User: What is the target?

Advisor: A winged helix-turn-helix transcriptional regulator from Bacillota, or possibly one domain of it. The site lies mainly along its first helix.

User: Here is the target: MKNERKDLIVKYIEVNDCITNKEARKLLGLADSTTKRMLNEMVKEDILKIEGERKARKYLLSKR
And the starting nanobody: QVQLVESGGGLVQAGGSLRLSCAASRSISSIYSMGWYRQAPGKQRELVADIYRFGYTDYADSVKGRFTIARDNAKNTAYLQMNSLKPEDTAVYYCNARLYGRDGKQLWGQGTQVTVSS

Structure prediction before any mutation:
Amino acid sequence: MKNERKDLIVKYIEVNDCITNKEARKLLGLADSTTKRMLNEMVKEDILKIEGERKARKYLLSKR
Amino acid sequence: QVQLVESGGGLVQAGGSLRLSCAASRSISSIYSMGWYRQAPGKQRELVADIYRFGYTDYADSVKGRFTIARDNAKNTAYLQMNSLKPEDTAVYYCNARLYGRDGKQLWGQGTQVTVSS
């Protein structure tokens, strides 16, 4: 299911501390644009936060 | 802080069923998974089942096909339906919730005894 994709991102970060766009694409088997949109949705939902810029950008679980 | 309240354990004959419930004491959006671990005397605590916020589930191999976990996010509650129970399922079952955050914030319930007689 599409909704479970977000859960898989969270599971990955539980083990690996962070995720990059490239890692998320590989994990989910998705196109770049779809992956970027989903990661941005998760940031907007306060599930993830961004650290770093450009090629160093990575996503961490938001601490709430 | 959130607290977990468990219910539903007890004594049952082999082949029987039980349903465990675990409710968070208040609504929070930061819980990304809820589930159960179990521990029998002299054994290590093991994952039984967990369910993530958007419906992804994990099960221990020993319970697949017999146990079903579900989650009601509106009620901040998880349910574990345990069917076809075996004596080897006898253990204390602990509800667990994991919250967002790298430091591995976890909440644990008080534990619920499940005893399956042969």
How do they meet?

Advisor: With each chain numbered sequentially, not by an antibody scheme, the binder's CDR2 loop covers target Asp7 and Lys11, while CDR1 and CDR3 reach target Val10 and Glu14. All structures and outcomes here are model predictions, untested by experiment.

User: Is the binder mutant Phe54Glu/Gly55Ser worse than the reference, meaning the best design so far?

Advisor: Yes, it is predicted to be far worse, with no reliable pose. Binder Phe54 rests against target Asn3, Lys6, Asp7 and Ile47, and Gly55's backbone hydrogen-bonds to that aspartate. Glutamate may repel it, though serine could also contribute.

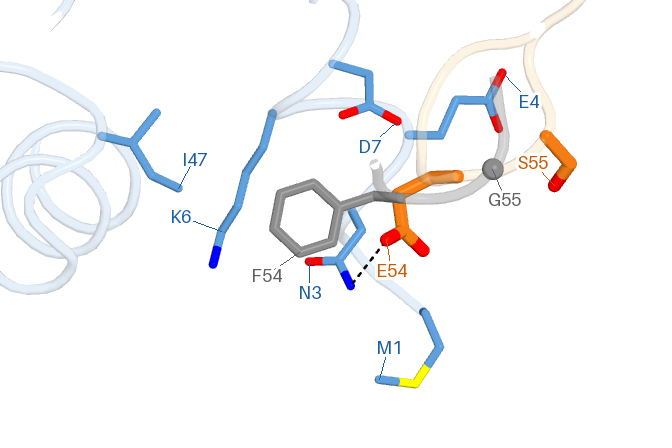
Phe54Glu and Gly55Ser (old side chains gray, new orange) near target Asn3, Lys6, Asp7 and Ile47 (blue). In every panel, a dashed line is a polar contact in that particular model; the text follows the consensus of the predictions, so the two can differ.

User: Does Tyr32Ala with Arg98Gly leave binding increased, decreased or unchanged?

Advisor: Greatly decreased, in the prediction, with no dependable placement. Binder Tyr32 hydrogen-bonds to target Glu14 and Arg98 forms a salt bridge with it, so removing both side chains probably strands that carboxylate.

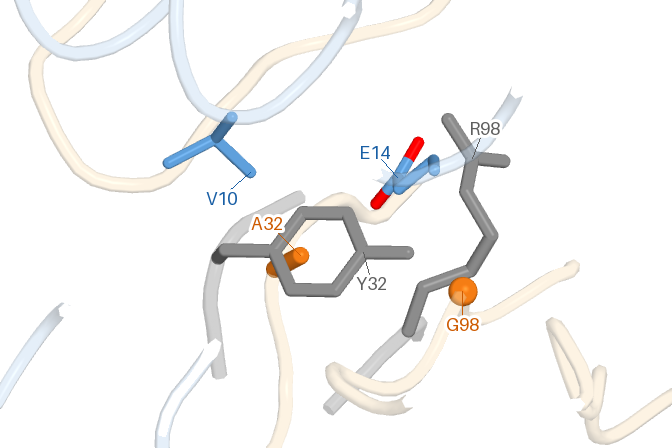
Tyr32Ala and Arg98Gly with target Val10 and Glu14.

User: Is Tyr52Met a gain-of-affinity substitution?

Advisor: Yes, predicted affinity improves, and this becomes the reference. This CDR2 position loses its hydrogen bond to target Glu14, but still touches target Asp7 and Lys11 and adds Val10. Flexible, nonpolar methionine may fit the helix better. Binder Tyr32 also gains a hydrogen bond to target Asp7, while binder Arg53 loses one.

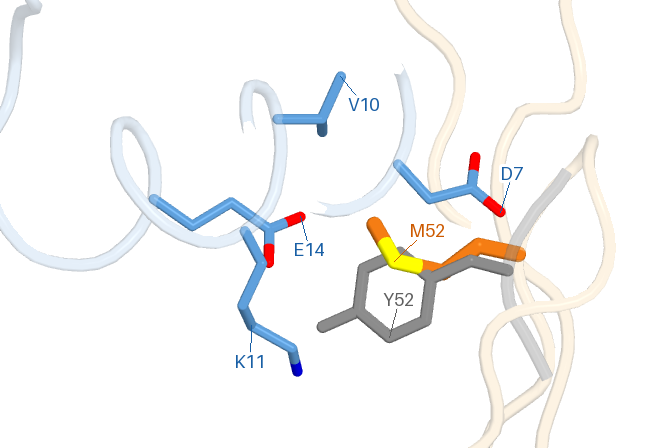
Tyr52Met with target Asp7, Val10, Lys11 and Glu14.

User: Tyr32Asn with Arg53Pro would impair recognition. True?

Advisor: True, modelled recognition suffers badly, and no clear pose emerges. Asparagine is probably too short to replace binder Tyr32 against target Asp7, Val10 and Ile47, while proline may distort CDR2.

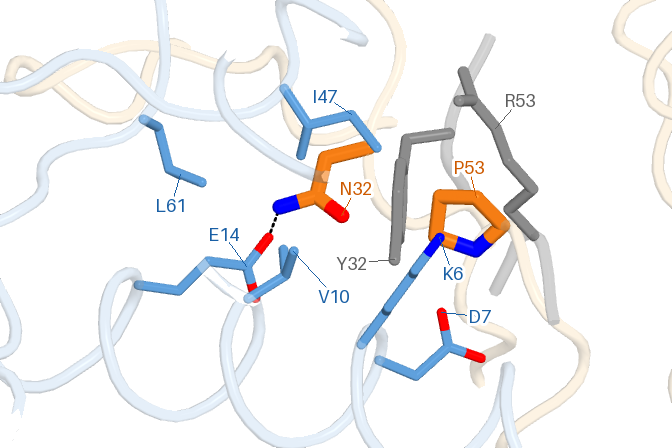
Tyr32Asn and Arg53Pro near target Asp7, Val10 and Ile47.

User: Is the Phe54Arg/Gly101Tyr mutant worse than the reference?

Advisor: Yes, far worse by prediction, with its placement uncertain. Arginine puts a charge where the ring packs. In CDR3, Gly101 makes a backbone-to-backbone hydrogen bond with target Ser62, a close approach that tyrosine might obstruct.

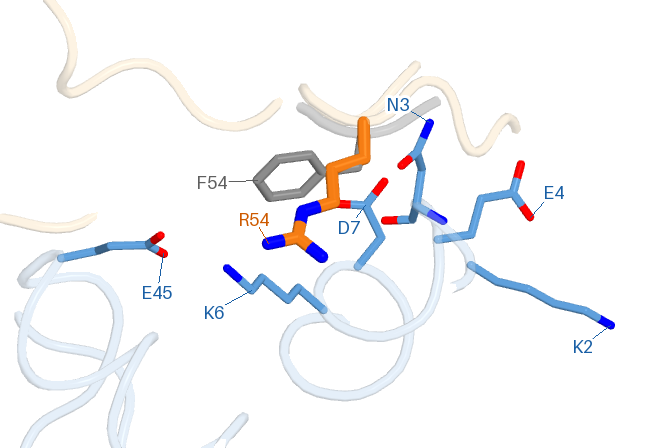
Phe54Arg, overlaid on the reference pose, near target Asn3, Lys6 and Asp7.

User: How would you classify the effect of Tyr100Arg?

Advisor: Predicted binding decreases. Binder Tyr100 lies against target Val10, Leu61 and Lys63 and hydrogen-bonds to Glu14. Arginine instead bonds to the target backbone at Asp46 and Arg64, which apparently cannot repay the lost nonpolar packing.

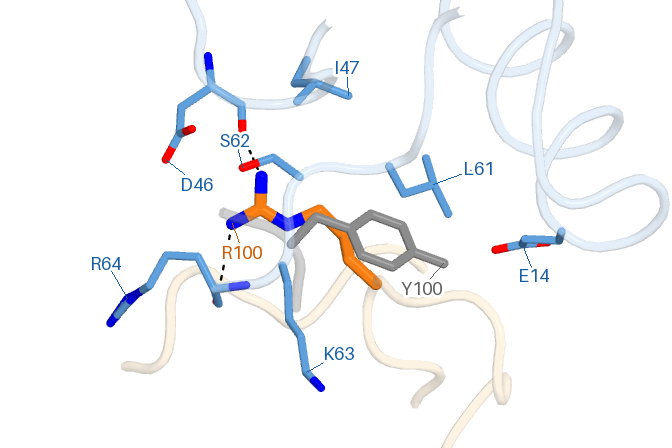
Tyr100Arg with target Glu14, Asp46, Leu61 and Arg64.

User: Does Arg53Tyr gain affinity?

Advisor: No, computed affinity drops sharply, leaving no trustworthy pose. Binder Arg53 only grazes target Asp7 and Ile47, so its contacts do not explain this.

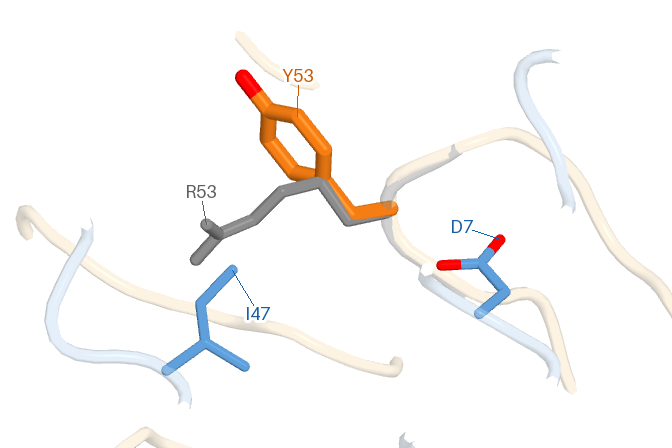
Arg53Tyr, overlaid on the reference pose, beside target Asp7 and Ile47.

User: Tyr100Ile would impair recognition. True?

Advisor: Not true; predicted recognition improves, making this the reference. Isoleucine keeps only the contact with target Leu61, while binder Phe54 regains target Ile47 and binder Arg102 meets target Leu60. A compact hydrophobic side chain may suit this patch, but several polar links vanish, including binder Asp58's salt bridge to target Lys11, so contacts explain the gain only partly.

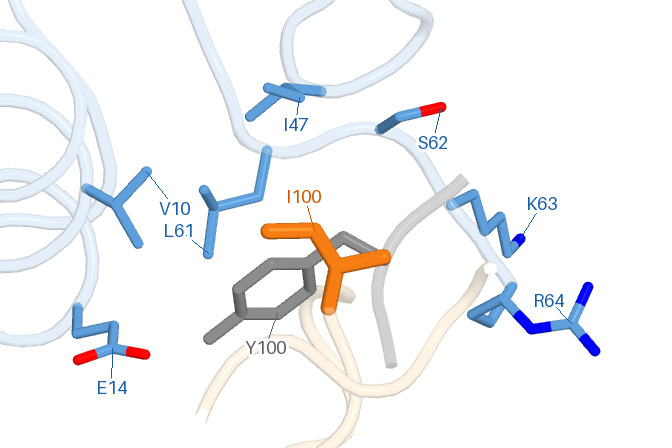
Tyr100Ile with target Val10, Ile47 and Leu61.

User: Is the Arg98Leu mutant worse at binding?

Advisor: Yes, it is predicted to be worse. Leucine in CDR3 still touches target Glu14 but cannot form arginine's salt bridge. That charge pairing seems to matter, even though binder Asp58 recovers its own bridge.

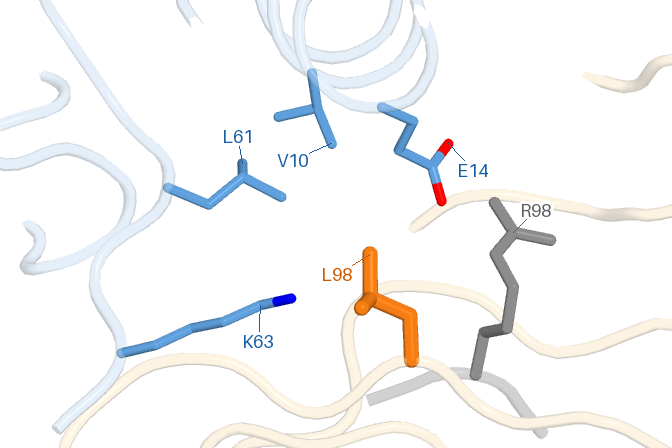
Arg98Leu near target Val10 and Glu14.

User: Is binding increased, decreased or unchanged by Tyr56Arg with Asp58Val?

Advisor: Greatly decreased in the model, with no settled pose. Binder Tyr56 spans target Glu4, Asp7, Leu8 and Lys11, and arginine may sit poorly beside the leucine and lysine. Binder Asp58 has no steady contact in this reference, but valine could still share the blame.

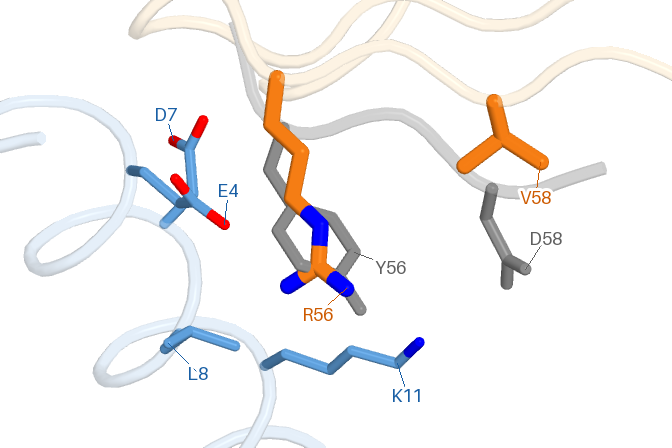
Tyr56Arg and Asp58Val with target Glu4, Asp7, Leu8 and Lys11.

User: Does Phe54Gln with Gly101Leu raise affinity?

Advisor: No, expected affinity falls steeply, and the pose is unresolved. Polar glutamine probably replaces the ring's packing poorly, while leucine adds bulk where glycine just brushes target Leu61 and Ser62.

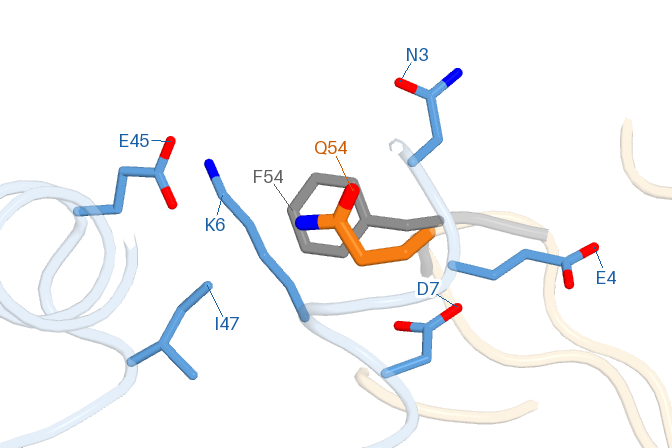
Phe54Gln, overlaid on the reference pose, near target Lys6, Asp7 and Ile47.

User: Tyr56Phe with Gly101Pro would impair recognition. True?

Advisor: True, the predicted loss is large. Yet phenylalanine keeps tyrosine's contacts, proline meets target Glu14 and Leu61, and binder Arg102 gains a salt bridge to target Asp17. The contacts do not account for the result; proline might strain CDR3.

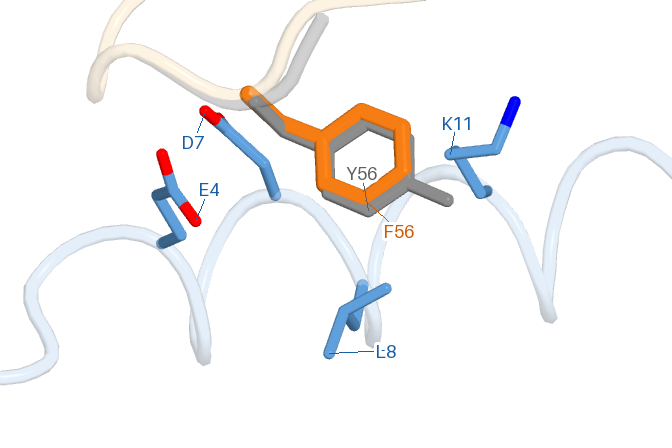
Tyr56Phe with target Glu4, Asp7, Leu8 and Lys11.

User: Is the Tyr32Phe/Phe54Leu mutant worse than the reference?

Advisor: Yes, far worse as modelled, without a convincing pose. Binder position 32 loses the hydroxyl that likely bonds to target Asp7, and position 54 loses its flat ring. Either could be responsible.

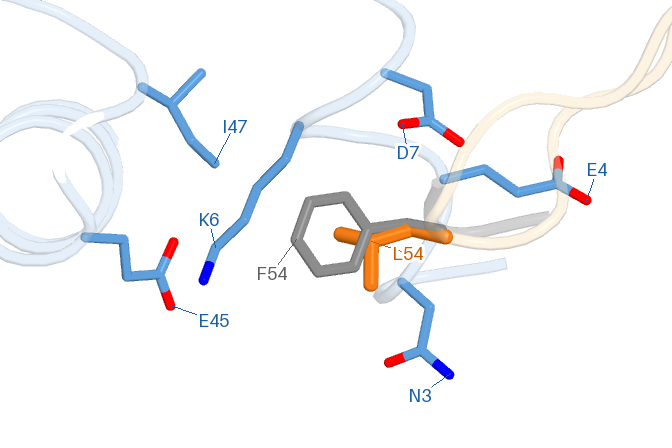
Phe54Leu, overlaid on the reference pose, near target Asn3, Asp7 and Ile47.

User: How would you classify Tyr56Leu with Leu99Ser?

Advisor: Predicted binding increases, and both substitutions enter the reference. Binder Leu56 keeps the backbone hydrogen bond to target Asp7 and narrows its packing to that residue and target Leu8, a plausible hydrophobic match. Binder Ser99 makes no lasting contact but may reshape CDR3: Ile100 now reaches target Val10, Gly101 bonds to target Glu14, and Arg102 pairs with target Asp17. Neither substitution can be credited alone.

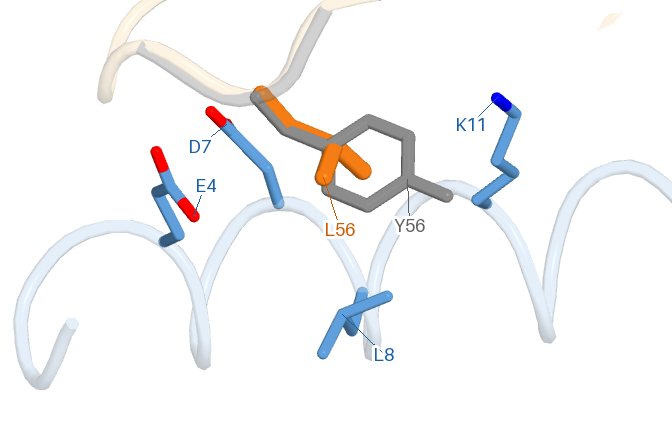
Tyr56Leu with target Glu4, Asp7, Leu8 and Lys11.

User: Is Gly55Arg with Ile100Leu a gain in affinity?

Advisor: No, predicted affinity is about the same, so the reference stays. Binder Arg55 preserves the backbone bond to target Asp7, and Leu100 adds target Ile47. Lost CDR3 links to target Glu14 and Asp17 may offset the extra packing.

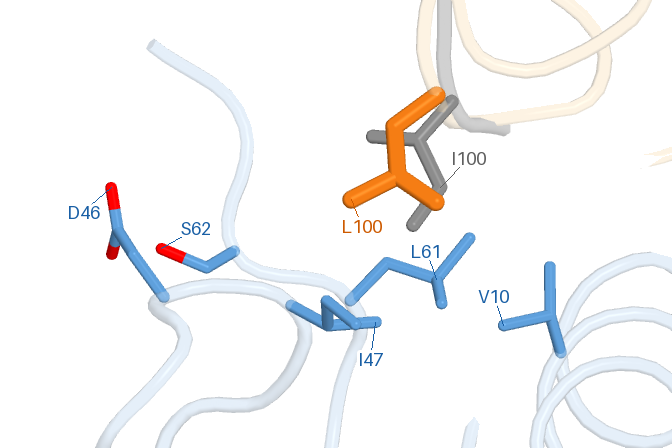
Ile100Leu with target Val10, Ile47 and Leu61.

User: Phe54Lys with Leu56Tyr would impair recognition. True?

Advisor: True, severely in the prediction, with no credible pose. Lysine replaces the ring with a positive charge near target Lys6. Earlier references accommodate Tyr56, so lysine is the likelier cause, though it is not isolated.

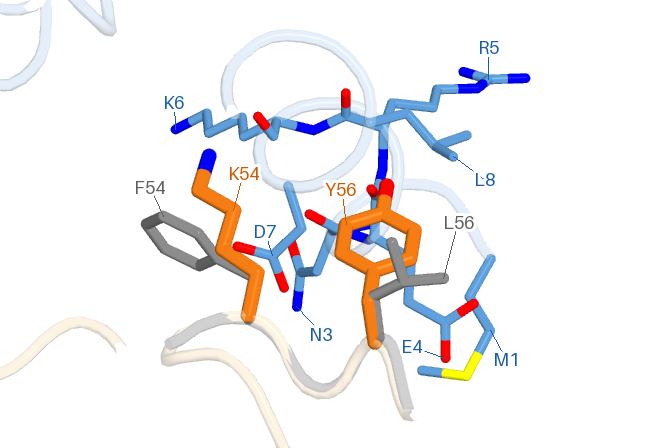
Phe54Lys and Leu56Tyr, overlaid on the reference pose, near target Lys6, Asp7 and Leu8.

User: Which design is best overall?

Advisor: The one carrying Tyr52Met, Tyr56Leu, Leu99Ser and Tyr100Ile: QVQLVESGGGLVQAGGSLRLSCAASRSISSIYSMGWYRQAPGKQRELVADIMRFGLTDYADSVKGRFTIARDNAKNTAYLQMNSLKPEDTAVYYCNARSIGRDGKQLWGQGTQVTVSS
It is predicted to bind far better than the start, with moderate confidence in its interface.

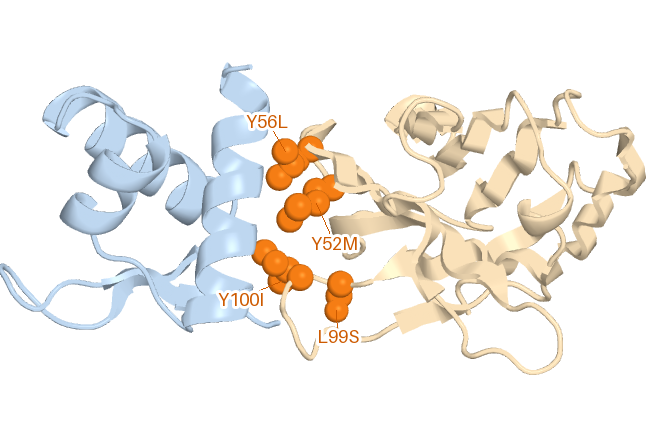
The final complex, with the target pale blue, the binder pale orange and the substituted side chains as orange spheres.

User: What does this target want from a binder?

Advisor: The predictions favor hydrogen bonds to target Asp7 from binder Tyr32 and the backbone of positions 54 to 56. Around these, they favor nonpolar binder side chains: Phe54 against target Lys6 and Ile47, Met52 on target Val10, Leu56 (alongside Ser99) on target Leu8, and isoleucine or perhaps leucine at 100 on target Leu61. Complementary charges complete the interface, with binder Arg98, Arg102, Asp58 and Asp103 pairing with target Glu14, Asp17, Lys11 and Lys63, respectively.

In the binder, they disfavor arginine at 100, leucine at 98 and tyrosine at 53. Every mutant replacing Tyr32, Phe54 or Gly101 also fares far worse, so these are best kept, although none is changed alone.